The target is the bacterial addiction module toxin RelE.

Target sequence: MQWQVKFFQNYRGDYPVKDFIMKQDEKTYAKILALIKLLNNNGPFIRPPYVKKIIDNVWELRITGKTQIRIFYIYFNNIFYLLHIFIKKTQKTPNNEIKIALDRARRII

Starting antibody Fv, with VH and VL each numbered sequentially: VH: EVQLVQSGAEVKKPGESLKISCKGSGYTFTKFPIAWVRQMPGKGLEWMGMINPKLDATRYSPSFQGQVTISADKSITTAYLQWSSLKASDTAMYYCARARSTYSYAFKYWGQGTLVTVSS VL: DIVMTQTPLSSPVTLGQPASISCRSSQSLLNLRGENDLSWLQQRPGQPPRLLIYKASTRASGVPDRFSGSGAGTDFTLKISRVEAEDVGVYYCMQSLEFPFTFGGGTKVEIK

The predicted pose of the binder on its target:
Amino acid sequence: MQWQVKFFQNYRGDYPVKDFIMKQDEKTYAKILALIKLLNNNGPFIRPPYVKKIIDNVWELRITGKTQIRIFYIYFNNIFYLLHIFIKKTQKTPNNEIKIALDRARRII
Amino acid sequence: EVQLVQSGAEVKKPGESLKISCKGSGYTFTKFPIAWVRQMPGKGLEWMGMINPKLDATRYSPSFQGQVTISADKSITTAYLQWSSLKASDTAMYYCARARSTYSYAFKYWGQGTLVTVSS
Amino acid sequence: DIVMTQTPLSSPVTLGQPASISCRSSQSLLNLRGENDLSWLQQRPGQPPRLLIYKASTRASGVPDRFSGSGAGTDFTLKISRVEAEDVGVYYCMQSLEFPFTFGGGTKVEIK
Repeated sequence: MQWQVKFFQNYRGDYPVKDFIMKQDEKTYAKILALIKLLNNNGPFIRPPYVKKIIDNVWELRITGKTQIRIFYIYFNNIFYLLHIFIKKTQKTPNNEIKIALDRARRII
Repeated sequence: EVQLVQSGAEVKKPGESLKISCKGSGYTFTKFPIAWVRQMPGKGLEWMGMINPKLDATRYSPSFQGQVTISADKSITTAYLQWSSLKASDTAMYYCARARSTYSYAFKYWGQGTLVTVSS
Repeated sequence: DIVMTQTPLSSPVTLGQPASISCRSSQSLLNLRGENDLSWLQQRPGQPPRLLIYKASTRASGVPDRFSGSGAGTDFTLKISRVEAEDVGVYYCMQSLEFPFTFGGGTKVEIK
């Protein structure tokens, strides 16, 4: 049984998360796909440390290790929406990354 | 401290409905899914499914999908397992279980079990 | 579904002697963090299951050090270094890598 996962689409019809993923090197691309498949397969039962609550309904899908990938998402009407992806360069998530995800979440809810 | 207390043994006839309960205490109920596990007489353990009480989301084993209903009432920190029409083959011990932490599904906490006997 | 195969089905052991239980999975239990999502449970007669080992080799709180788990991927072992009378029961491996979670068929440990 799999859960639906969709990429956020902006007002111009672009897919910022999908576009970011497609620009990554082969190794990083494979890690991102494995993480998204984990969300597909586990849905609301996905557990730490793969996920962390950020604020409101926004969650973070995460890979730890050499490359620090973060994907912000929401769960709404039985669909997971991937809102924003970035490479974490600091210990704390920058407020601007969270703001992007919150703005995008508002367009879906 | 963490406790799962189940409802008492049941003796039923085929075709009857039944709802058994698992009350959690000593922890924040909505932070942890509750699993249900069946053990038929003389047999091993079978994972039936789980409920995420915060999101009211359920996941069933394919063998139990459509056969039972798993639910929860957050206000009284209780999970439920329910049959609309019992069969003799539902005779078994039923356990509820909770993981040791939010980081894994290693089930540390178990209810005492509820024996359900369905006699034709 | 991931099939879990336990051997032996029954393990009669002389008191104070070691016991070894094997569990094999139909696919690797290694998760994305490099950990094995494999637990060992003990069920004493008339009691609910008790968690002994998680992540293949980590002993749960309050479990005696005579219990140890090893293995990775598809092949796992539970060892009891010196079996005591209180160790009588049925032992199960369980995978929690993917739904549905599945158990091995169980291994009965008894004193001969």

All structures and binding effects described here are computed estimates that only experiments could confirm.

## Round 1: VH A57F and VL L32H

VH A57 in CDR-H2 rests against target P44, while VL L32 in CDR-L1 touches target A34, L38 and Y50. What happens with the swaps A57F and L32H?

Result: The variant is a far poorer predicted binder, so the starting design remains the baseline. It cannot be placed reliably on RelE. Phenylalanine may crowd target P44, or histidine may be too polar for the leucine's patch.

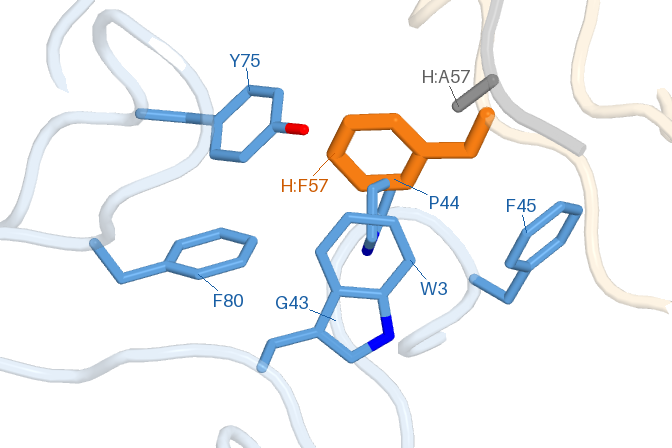
VH A57F overlaid on the baseline pose, with the old side chain gray, the new one orange, and target residues including P44, F45 and Y75 blue. These views use one predicted model apiece and draw its polar contacts as dashes; a bond that most other predictions lack is treated as absent in the text.

## Round 2: VH Y105E

In CDR-H3, VH Y105 hydrogen-bonds to the backbone of target F45 and lies against target R47. How does Y105E fare?

Result: It underperforms badly in silico and is dropped. No dependable binding geometry emerges. Glutamate could attract arginine, but it probably cannot replace the ring's broad surface or the hydroxyl's ability to donate a hydrogen bond.

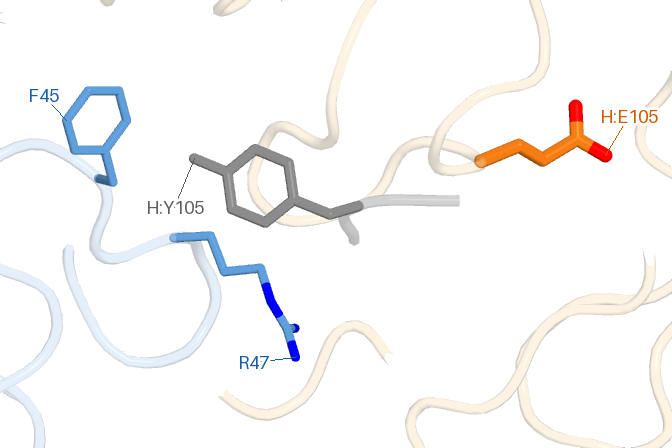
VH Y105E overlaid on the baseline pose, with target F45 and R47.

## Round 3: VH T58S and VH S104T

VH T58 only grazes target F45, and VH S104 has similarly faint contact with target R47. What do T58S and S104T do together?

Result: Predicted binding is much poorer, and the baseline stands. The modelled complex is uncertain, and the faint original contacts do not explain so large a loss.

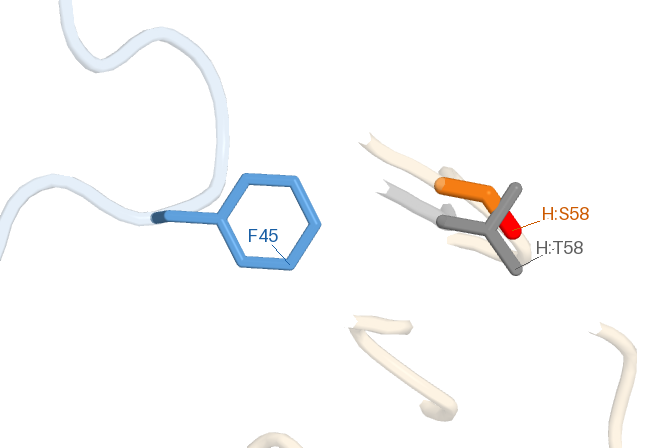
VH T58S beside target F45.

## Round 4: VH I51W and VH Y105F

VH I51 has little contact with target F45, whereas VH Y105 bonds to that residue's backbone and leans on target R47. What follows from I51W with Y105F?

Result: This pair underperforms by a wide margin in silico, and neither swap is kept. The antibody's placement is unresolved. Losing the tyrosine hydroxyl may matter, but bulky tryptophan could also distort CDR-H2.

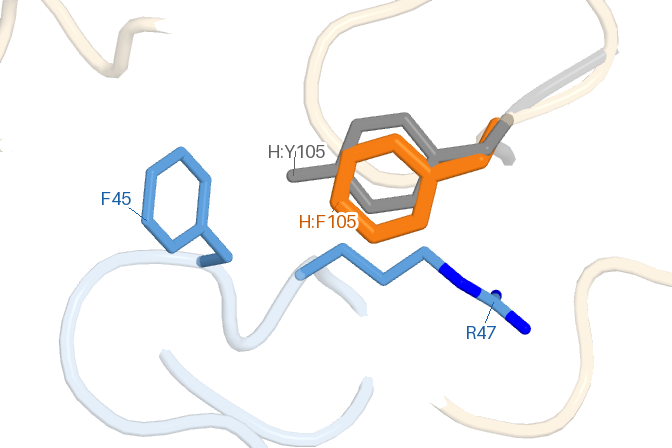
VH Y105F overlaid on the baseline pose, near target F45 and R47.

## Round 5: VL L32F and VL R33Y

VL L32 meets target A34, L38 and Y50. VL R33 lies along target P49 and Y50, with a backbone hydrogen bond to the latter. How do L32F and R33Y compare?

Result: Predicted binding is about the same, so the baseline is unchanged. VL F32 touches target Y50 and makes a backbone hydrogen bond to it, but gives up A34 and L38. VL Y33 covers target P49 and Y50 and hydrogen-bonds to the backbones of target P49 and R62. Gains and losses may cancel.

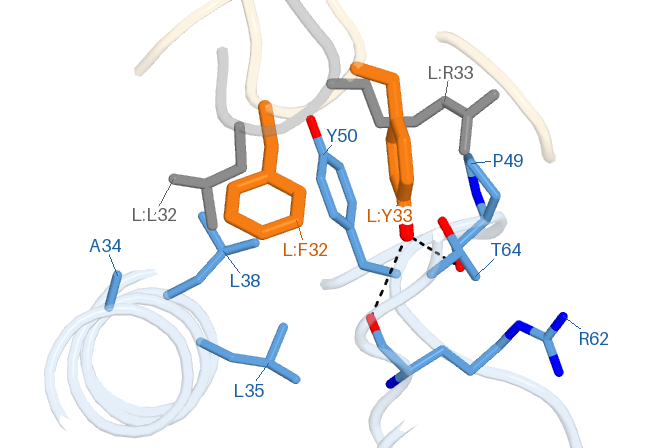
VL R33Y and L32F among target residues including A34, L38, P49, Y50 and R62.

## Round 6: VL F99L

VL F99 in CDR-L3 sits against target N42 and F45. What is the effect of F99L, which trades the ring for a smaller, branched side chain?

Result: The variant is a better predicted binder and becomes the baseline. VL L99 keeps target F45 but not N42. Elsewhere, VL L32 loses target L38, and VL R33 loses its backbone hydrogen bond to target Y50. These contact changes do not account for the gain.

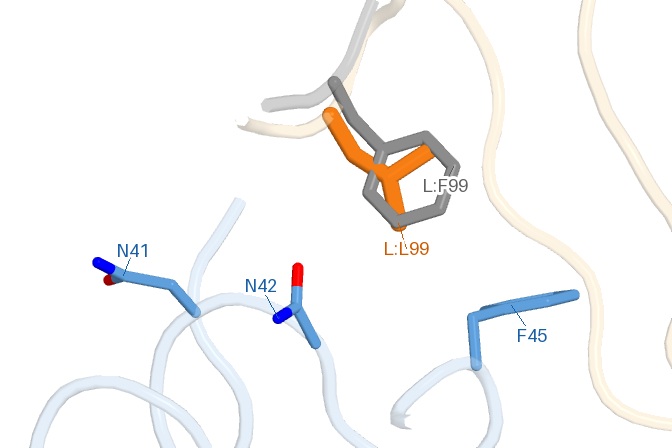
VL F99L with target N41, N42 and F45.

## Round 7: VH P33S and VH Y103D

VH P33 in CDR-H1 touches target F45. VH Y103 covers target P48 and P49 and makes a backbone hydrogen bond to target R47. Where do P33S and Y103D leave the design?

Result: It falls far behind the baseline in silico, and both swaps are discarded. There is no trustworthy bound arrangement. Each swap puts a small polar group where a ring met nonpolar surface, so either could be responsible.

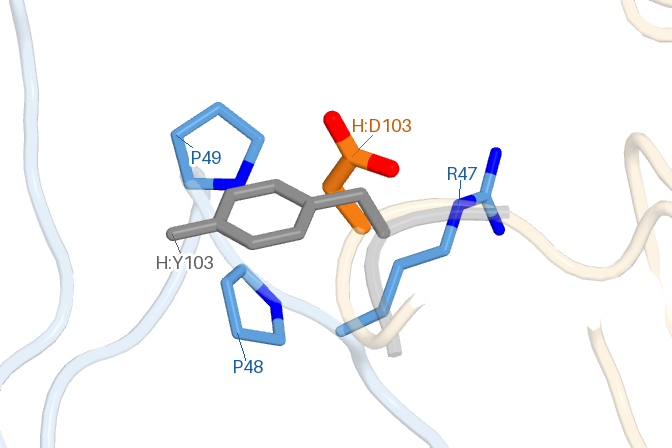
VH Y103D with target R47, P48 and P49.

## Round 8: VH T102I and VH Y103E

In the current baseline, VH T102 just brushes target R47 and P48. VH Y103 holds target P48 and P49 and its backbone bond to R47. What comes of T102I with Y103E?

Result: The pair makes a poorer predicted binder and is not carried forward. VH I102 remains marginal. VH E103 still touches target P48, but loses P49 and the bond to R47. That points toward the missing tyrosine, although neither swap is tested alone.

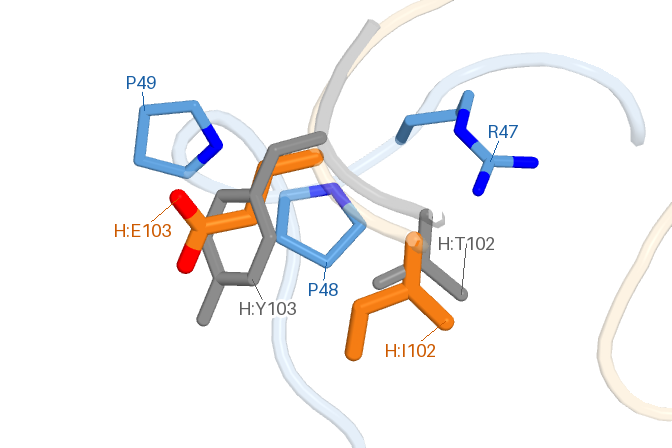
VH Y103E and T102I near target R47, P48 and P49.

## Round 9: VL L32S

VL L32 now contacts target A34 and Y50. How does the design respond to L32S?

Result: It underperforms heavily in silico, leaving the baseline in place. Its position on RelE becomes uncertain. Serine is probably too small and polar to cover the alanine methyl and tyrosine ring.

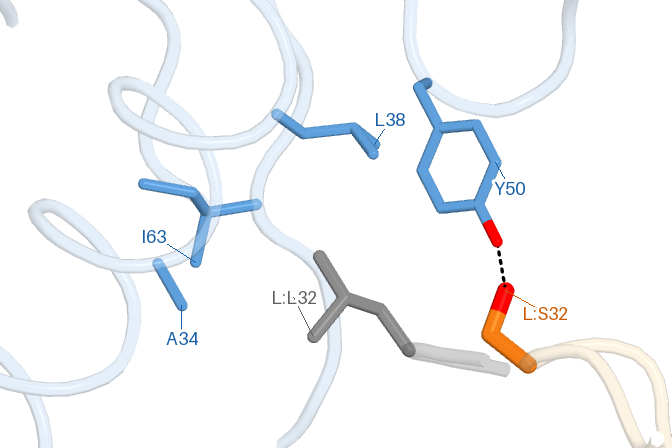
VL L32S with target A34, L38, Y50 and I63.

## Round 10: VH M50W

VH M50 in CDR-H2 presses against target F45. What does a larger, aromatic side chain do in M50W?

Result: A much poorer predicted binder emerges, and methionine stays. No convincing complex is modelled. Several antibody residues already surround target F45, so rigid tryptophan may not fit where flexible methionine does.

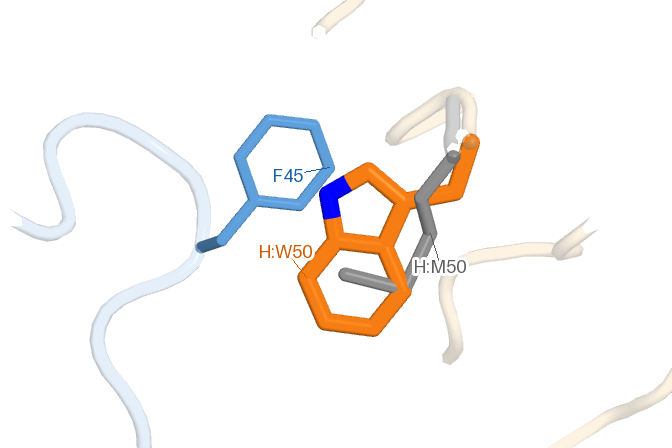
VH M50W overlaid on the baseline pose, beside target F45.

## Round 11: VL L32E

VL L32 lies against target A34 and Y50. What happens when L32E puts a negative charge there?

Result: The swap greatly weakens predicted binding and is set aside. The bound orientation is unclear. Burying a carboxylate against this largely nonpolar patch is likely costly, consistent with the serine result.

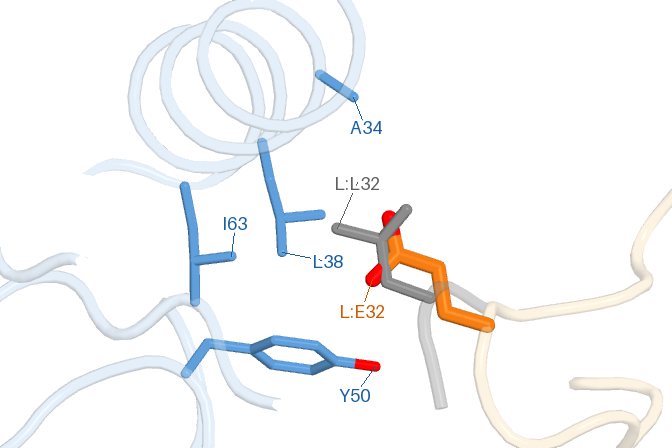
VL L32E with target A34, L38, Y50 and I63.

## Round 12: VH R59K and VH T102E

VH R59 in CDR-H2 touches target M1 and F45 and hydrogen-bonds to the M1 backbone. VH T102 skims target R47 and P48. How do R59K and T102E fare together?

Result: They outperform the baseline in silico, and both are carried forward. VH K59 leaves target M1 and rests against W3 and F45, while VH E102 settles against target P48. Lysine may fit better, or glutamate may benefit from the positive charge of nearby target R47, though no salt bridge appears. The credit cannot be divided.

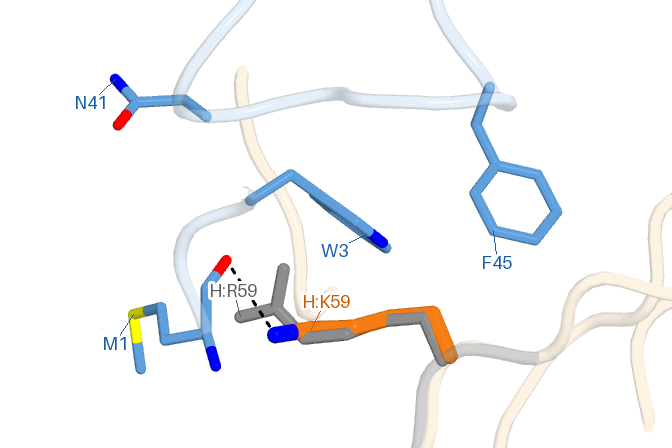
VH R59K with target M1, W3, N41 and F45.

## Round 13: VH I51V and VL L99S

VH I51 scarcely reaches target F45, while VL L99 now touches target W3 and F45. What do I51V and L99S bring?

Result: This is a far poorer predicted binder, so the baseline holds. VH V51 keeps its faint contact, but VL S99 has no lasting contact with RelE. Lost nonpolar packing at VL 99 is the likelier cause, though valine may contribute.

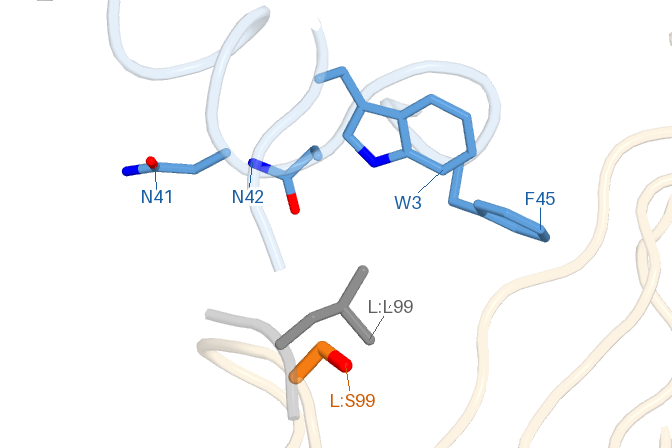
VL L99S with target W3, N41, N42 and F45.

## Round 14: VL L99F

With VL L99 against target W3 and F45, what happens when L99F restores the starting residue?

Result: The two designs are roughly level in silico, and the baseline keeps leucine. VL F99 touches target F45 but not W3. Leucine's advantage in round 6 may therefore depend on the surrounding residues, which now include VH K59.

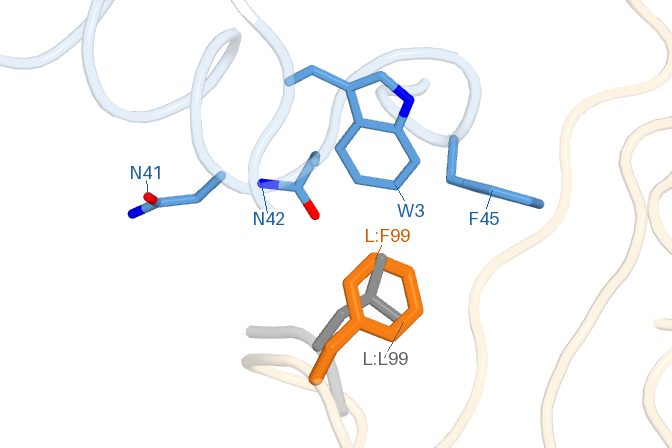
VL L99F with target W3, N41, N42 and F45.

## Round 15: VL R33L and VL L99F

VL R33 lies along target P49 and Y50, close to the likewise positive target R47. VL L99 meets target W3 and F45. How does R33L combined with L99F compare?

Result: The combination is a better predicted binder and becomes the baseline. VL L33 retains target P49 and Y50, VL F99 touches target N42 and F45, and VH K59 loses target W3. Since L99F alone makes little difference, R33L probably drives the gain by removing charge repulsion while preserving nonpolar contact.

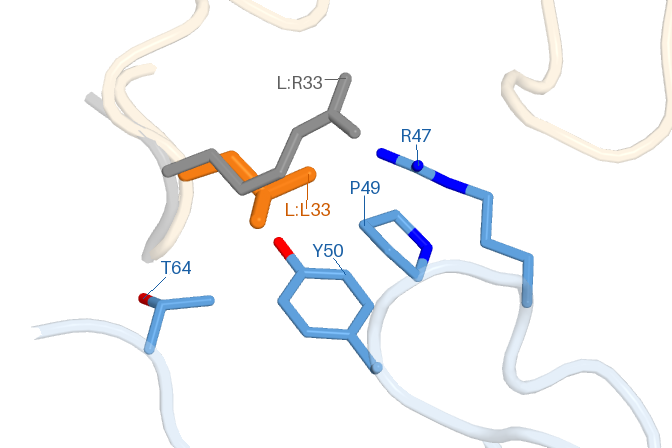
VL R33L with target R47, P49, Y50 and T64.

## Round 16: VH K59V

VH K59 now rests against target F45. What is the effect of K59V, which introduces a short, uncharged side chain?

Result: The variant outperforms the baseline in silico and replaces it. VH V59 contacts target M1, W3 and F45. A compact hydrophobic residue probably suits this methionine and these aromatic rings better than a long, charged one.

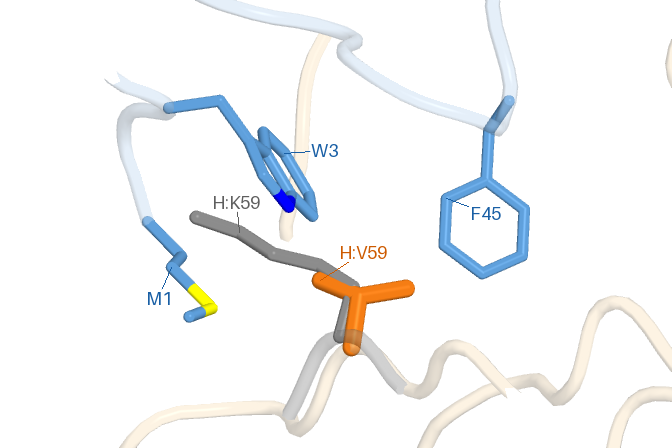
VH K59V with target M1, W3 and F45.

## The final design

The best design overall comes from round 16 and is a far better predicted binder than the start. Its net swaps are VH R59V, VH T102E and VL R33L, and its interface is modelled with confidence.

Final sequence: VH: EVQLVQSGAEVKKPGESLKISCKGSGYTFTKFPIAWVRQMPGKGLEWMGMINPKLDATVYSPSFQGQVTISADKSITTAYLQWSSLKASDTAMYYCARARSEYSYAFKYWGQGTLVTVSS VL: DIVMTQTPLSSPVTLGQPASISCRSSQSLLNLLGENDLSWLQQRPGQPPRLLIYKASTRASGVPDRFSGSGAGTDFTLKISRVEAEDVGVYYCMQSLEFPFTFGGGTKVEIK

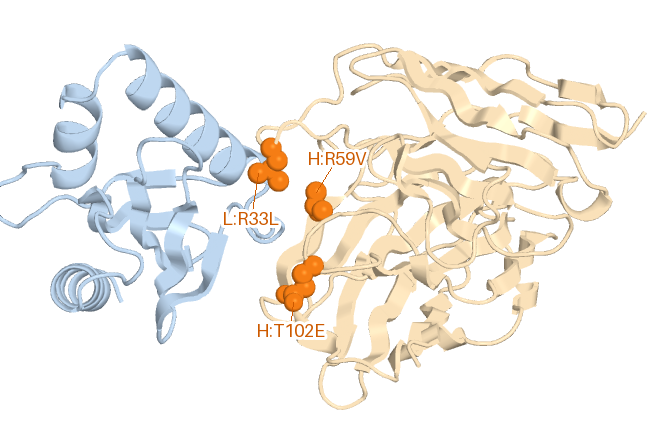
The whole final complex, with RelE pale blue, the antibody pale orange, and side chains that differ from the start as orange spheres.

## What RelE wants from a binder

The predictions favor a snug, largely nonpolar enclosure for target F45, formed by VH P33, M50 and V59 with VL F99. Valine is the preferred residue tried at VH 59, while VL 99 accepts leucine or phenylalanine. Alongside, VH L55 and A57 cover target P44, and VH N52 hydrogen-bonds to its backbone.

Around target R47 through Y50, the favored designs keep tyrosines at VH 103 and 105 for ring packing and hydrogen bonds. VL D37 forms a salt bridge with target R47, and leucines at VL 32 and 33 cover target A34, P49 and Y50. Glutamate is accommodated at VH 102, though its own contribution is unknown.

The predictions argue against small polar or acidic residues at VL 32, acids replacing the VH 103 and 105 tyrosines, and tryptophan at VH 50. Paired swaps also suggest avoiding serine at VL 99 and positive charge at VL 33, next to target R47.